The target is a DUF192 domain-containing protein from Rhodospirillales: MALTLCPQEARAGESPRASDDAPLSGRANEIRFERSELTIATARGAHRFRVELALRPEQQRQGLQHRPFLAEDAGMLFVYDQPGPISMWMLNTLIPLDMIFIGANGRIVNIAERTRPKSLVTIPSAGPALAVLEVLGGTSARLGIRPGERVIHPLLVER

The starting minibinder is: MAMGNGNKEDFIEMLKIKYKFIIKLYKNGKSNEKDIEELKELIKDFIKGLKFFIYYLKWKFKKKQ

A model of the two together, with the target as the first chain:
Amino acid sequence: MALTLCPQEARAGESPRASDDAPLSGRANEIRFERSELTIATARGAHRFRVELALRPEQQRQGLQHRPFLAEDAGMLFVYDQPGPISMWMLNTLIPLDMIFIGANGRIVNIAERTRPKSLVTIPSAGPALAVLEVLGGTSARLGIRPGERVIHPLLVER
Amino acid sequence: MAMGNGNKEDFIEMLKIKYKFIIKLYKNGKSNEKDIEELKELIKDFIKGLKFFIYYLKWKFKKKQ
Repeated sequence: MALTLCPQEARAGESPRASDDAPLSGRANEIRFERSELTIATARGAHRFRVELALRPEQQRQGLQHRPFLAEDAGMLFVYDQPGPISMWMLNTLIPLDMIFIGANGRIVNIAERTRPKSLVTIPSAGPALAVLEVLGGTSARLGIRPGERVIHPLLVER
Repeated sequence: MAMGNGNKEDFIEMLKIKYKFIIKLYKNGKSNEKDIEELKELIKDFIKGLKFFIYYLKWKFKKKQ
């Protein structure tokens, strides 16, 4: 019903000043992402994240570009059709991220921590991966998330 | 932009975008040390990207043996 994905609610500052010049009608915002929940099981406990799903190529190409903010428990889960080498970068990405590469067995292959905003430098998976979880930079260190730990999500089925 | 495993078109597109930025920096920004260092970094990374693309191709064709 209605605008289910507009939690910041309505127009907080409904003054028609120059600040409302934003063409947030967002022709650049046509790509939408379904939401889901994800858990990482670590030696320190289970950590839950609210994630957007990047499943189609156009979603994956956009990723978290142009996002000025990402909450500490928010992220984006990129899921690909089959396992293989994955390469990521920070094009048009304004906030530092941790990139958590996840194998077909649902376990973390490697983590690129605190990636540099706007950098075009290639960030490769260390081995075949099926998915990537992007979260706010520093999250992995703060929560003790390490390679080998299990990521639990319906799209990541361990064999 | 997060381009993952899936197809060579995404790898090629990444390389094309990197190449464009390298050219842009070469034309516009050689006047200070930060731009020169960024250019060197991008060139090194472009070469790494080519090597990673070759690795991706080898991985892909290894499943045919």

All structures here are computed rather than measured, and each change in binding reflects how a prediction rates that variant's interface.

What does A2T do in the binder's N-terminal loop? The modelled interface stays about level, so the starting design remains the template on which candidates are built. Alanine rests against target M88, whereas threonine, in a shifted pose, contacts and hydrogen bonds with target Q60 and Y80. Binder M3 also picks up target S87, but the rearrangement brings no net gain.

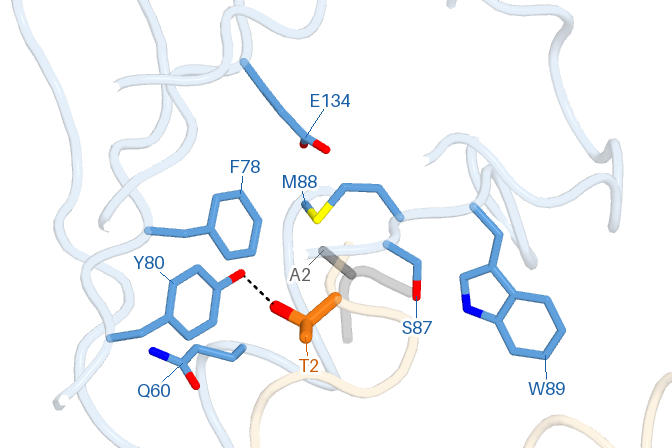
A2T is shown near target Q60, Y80 and M88, with the old side chain gray, the new one orange and target residues blue. Here and below, any dashes link polar atoms that lie close in one sampled model; the text counts only contacts that most of the models share.

And M3L, one residue along? The calculation has no real preference. Methionine lies against target R61, while leucine meets W89 and pairs its backbone with that of S87 as the binder shifts, apparently an even trade.

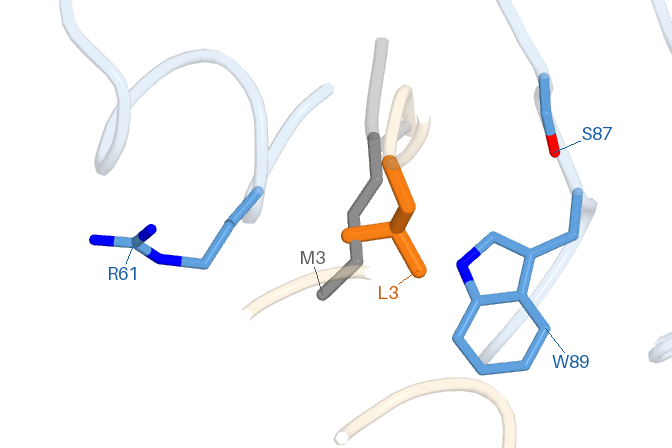
M3L is shown with target R61, S87 and W89.

What about a charge there, with M3R? It too comes out about even in the prediction. Arginine leans on target W89 but sits near the positive target R61, and binder W59 loses touch with target P83. These effects may offset one another.

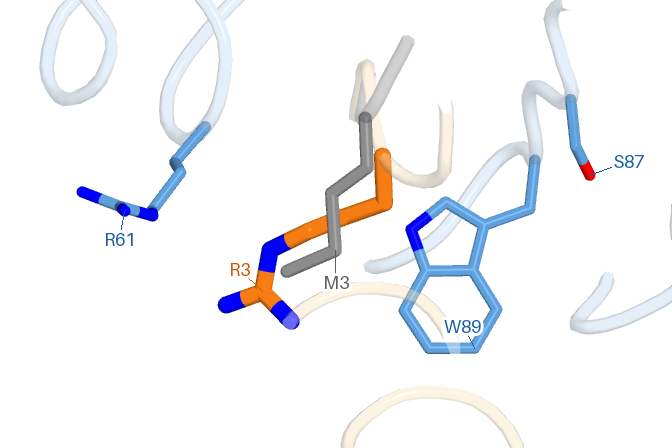
M3R appears beside target R61, S87 and W89.

Does adding a hydroxyl in the first helix, F21Y, matter? It is expected to make little difference. Either ring lies against target L120, which suggests that the shared aromatic surface is what counts.

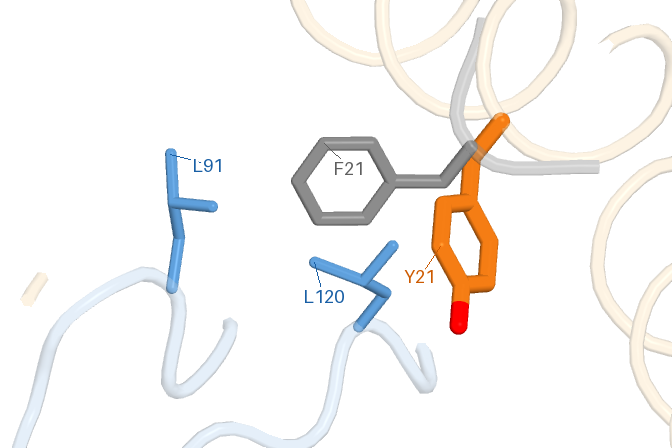
F21Y is shown with target L91 and L120.

How does F11V fare in the same helix? The modelled interface holds steady. Phenylalanine only grazes target S87 and valine makes no lasting contact, so there seems to be little to lose.

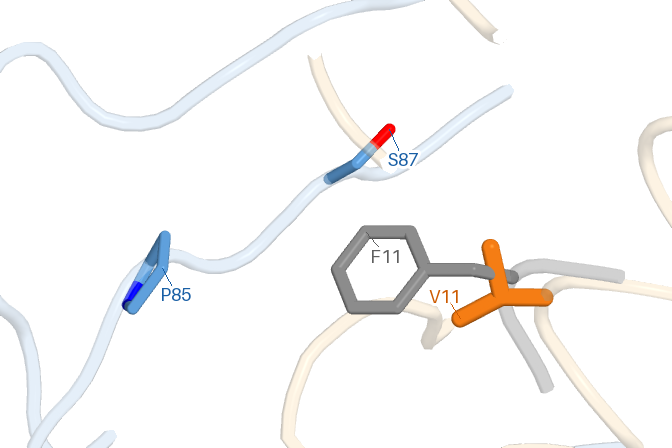
F11V appears with target P85 and S87.

Moving to the second helix, what comes of Y56H? The prediction is essentially unchanged. Tyrosine brushes target P85, while histidine hydrogen bonds to its backbone in an altered pose. Such a bond need not pay, since polar groups give up water to form it.

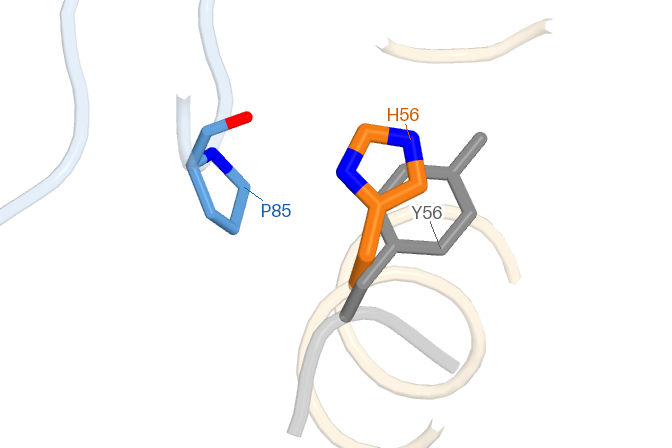
Y56H is shown beside target P85.

Suppose the loop takes an aromatic ring, with N5Y? This candidate is neither favored nor disfavored by the calculation. Like asparagine, tyrosine bonds to the backbone of target Q82 and touches G84 and P85. The pose moves and it also reaches Y80 and I86, so the contacts do not explain the lack of gain.

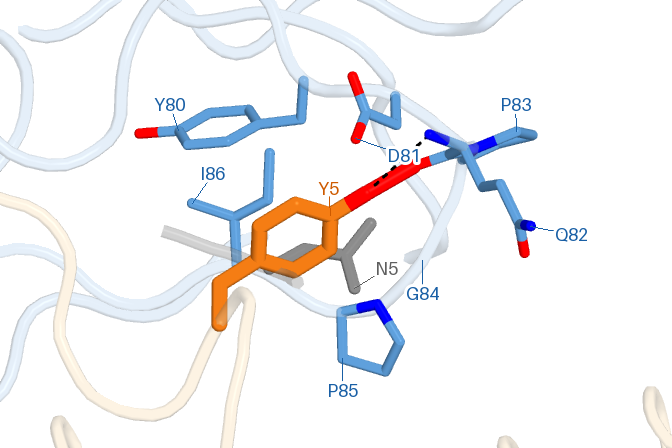
N5Y is shown with the target stretch from Y80 to I86.

What happens when both helices change, in F11M/D45W? The candidate comes out far behind in the prediction and is dropped. In the template, binder F11 skims target S87, while binder D45 fits against target V121 and T122, hydrogen bonding to the latter's backbone and side chain. The altered binder cannot be placed reliably, so its contacts are unknown. Bulky tryptophan plausibly disrupts that small polar site, but neither replacement is tested alone.

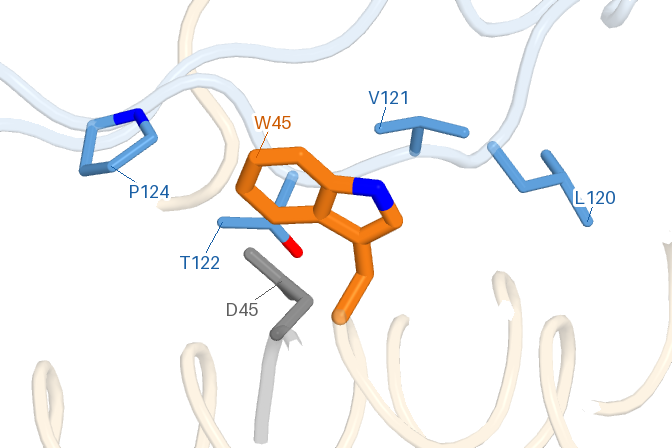
D45W appears with target L120, V121, T122 and P124.

How about E41R/Y56F, both in the second helix? The pair roughly ties with the template in the calculation. Binder E41 has no stable contact, and arginine brings a positive charge near target R116 as the pose shifts, without evident net cost. Phenylalanine grazes target P85 just as tyrosine does.

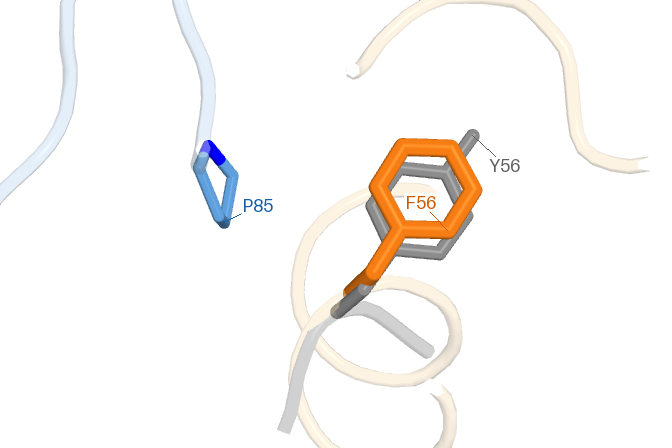
Y56F is shown next to target P85.

What does D45T do in that helix? The modelled interface is about as good as before. Threonine keeps the contact with target V121 and the bond to the T122 backbone, and exchanges the bond to the T122 side chain for one to the L120 backbone. A small hydrogen-bonding residue thus seems sufficient, with or without a charge.

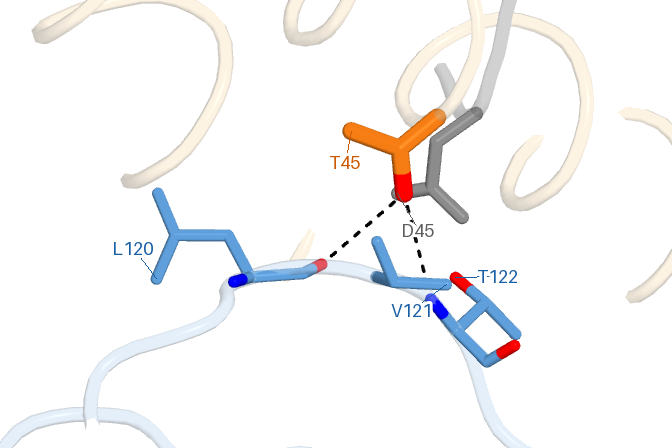
D45T appears with target L120, V121 and T122.

Does lengthening the loop's amide, with N5Q, change anything? The prediction hardly moves, although the pose does. Glutamine retains the bond to the backbone of target Q82, adds one to that of G84, and touches P83 in place of P85. This target loop seems to accept several arrangements equally.

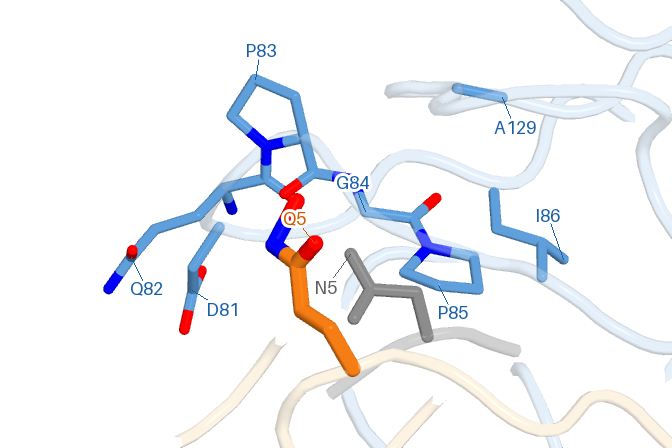
N5Q is shown with target Q82, P83, G84 and P85.

What of K48F, in the second helix? The modelled interface improves, and this candidate becomes the template. Lysine has no settled partner, whereas phenylalanine lies against target T122 and P124. The threonine methyl group and proline ring offer nonpolar surface, and covering it probably accounts for the gain.

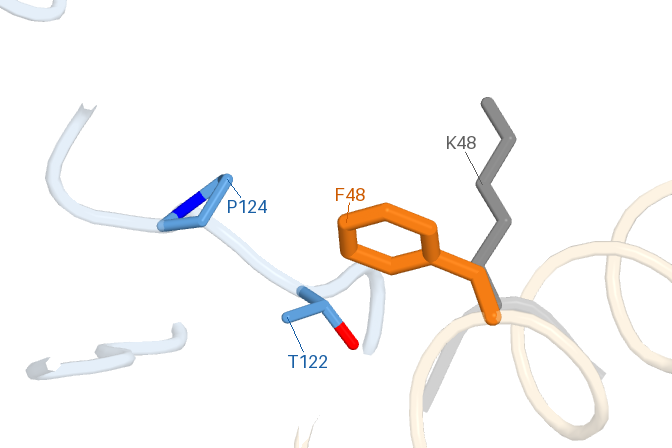
K48F appears beside target T122 and P124.

And next door, what follows from G49A? It is favored by the calculation and joins K48F in the template. Both glycine and alanine make only glancing contact with target T122, so the contacts do not explain the result. Alanine generally suits a helix better than flexible glycine and may steady this one.

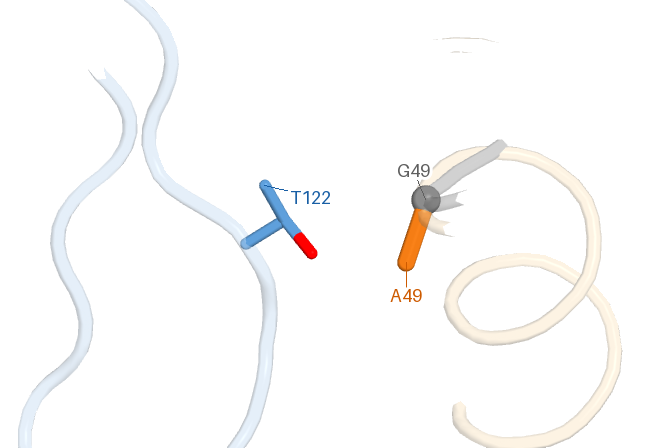
G49A is shown with target T122.

Back in the loop, how does A2P/N5A compare? It comes out ahead in the prediction, and both replacements are kept. In the template bearing K48F/G49A, binder A2 touches target F78 and bonds backbone to backbone with Q60, while binder N5 lies against target Y80, I86 and S87, hydrogen bonding with the last. Afterwards, the backbone of binder P2 bonds to target W89, and that of binder A5 pairs with the backbone of target S87.

The neighbors adjust as well. Binder M1 gives up target W89 and bonds through its backbone to Q65, while binder M3 gains contact with target G63 and a backbone pairing with R61. A stiffer loop with a smaller residue at position 5 may lay its main chain more neatly along the target, though the credit cannot be divided between the replacements.

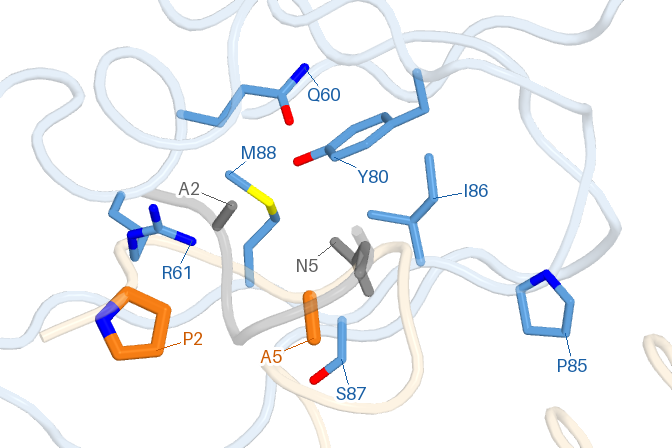
A2P/N5A appears with target Q60, R61, Y80, I86 and S87.

What does K60H bring near the end of the second helix? It is expected neither to help nor to hurt, and the template stands. Histidine reaches target Q82 where lysine makes no consistent contact, but that touch may be too peripheral to matter.

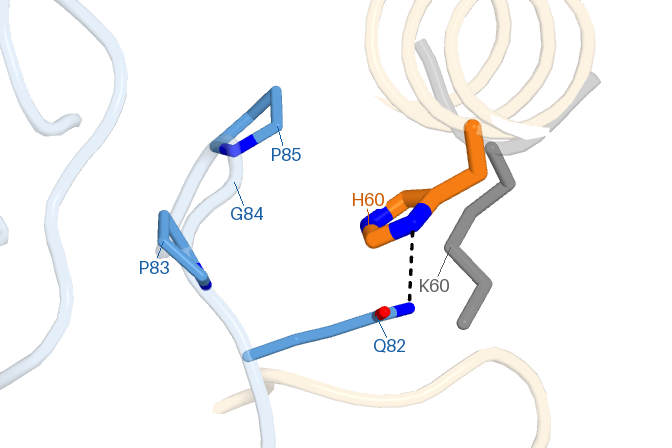
K60H is shown with target Q82 through P85.

And removing a charge from that helix, with E41V? The calculation rates it about the same, so glutamate stays. Both side chains merely skim target V121, which suggests that the position contributes little.

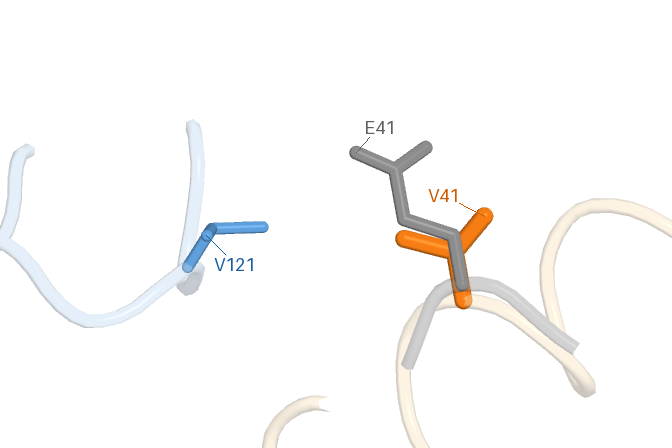
E41V appears beside target V121.

The best design overall carries A2P/N5A/K48F/G49A. Its interface is confidently modelled, and it comes out far ahead of the start in the prediction.

Its sequence is: MPMGAGNKEDFIEMLKIKYKFIIKLYKNGKSNEKDIEELKELIKDFIFALKFFIYYLKWKFKKKQ

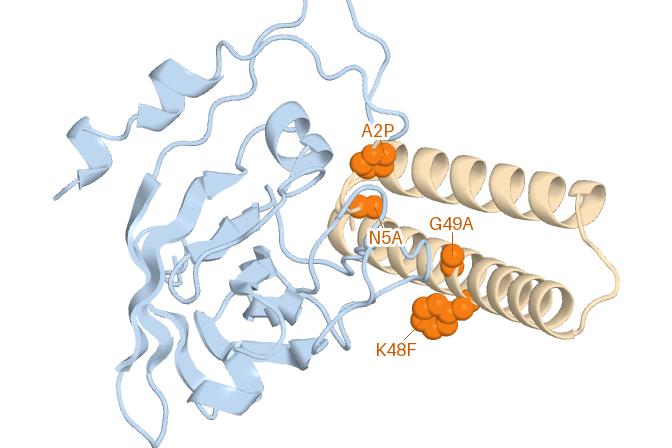
The final complex shows the target in pale blue and the binder in pale orange, with the side chains of A2P/N5A/K48F/G49A as orange spheres.

What, then, does this target want from a binder? The predictions favor an N-terminal loop that hydrogen bonds through its backbone to target R61, Q65, S87 and W89, with proline at binder position 2 and alanine at 5 taken together. In the first helix, nonpolar binder M14 and I17 cover target W89, and an aromatic ring at 21 meets target L120. Binder D10 forms a salt bridge with target R61, and binder K18 hydrogen bonds to target L120 and T122. Of these helix positions only 21 is varied, so the others' roles rest on the modelled structure.

In the second helix, the predictions favor a small hydrogen-bonding side chain at 45, phenylalanine at 48 over target T122 and P124, and alanine over glycine at 49. The binder's aromatic F52, Y55, Y56 and W59 gather around target P85, although position 56 also tolerates histidine. The combination to avoid is F11M/D45W, most likely because of the bulk at 45, and little is expected from the replacements tried at 3, 41 and 60.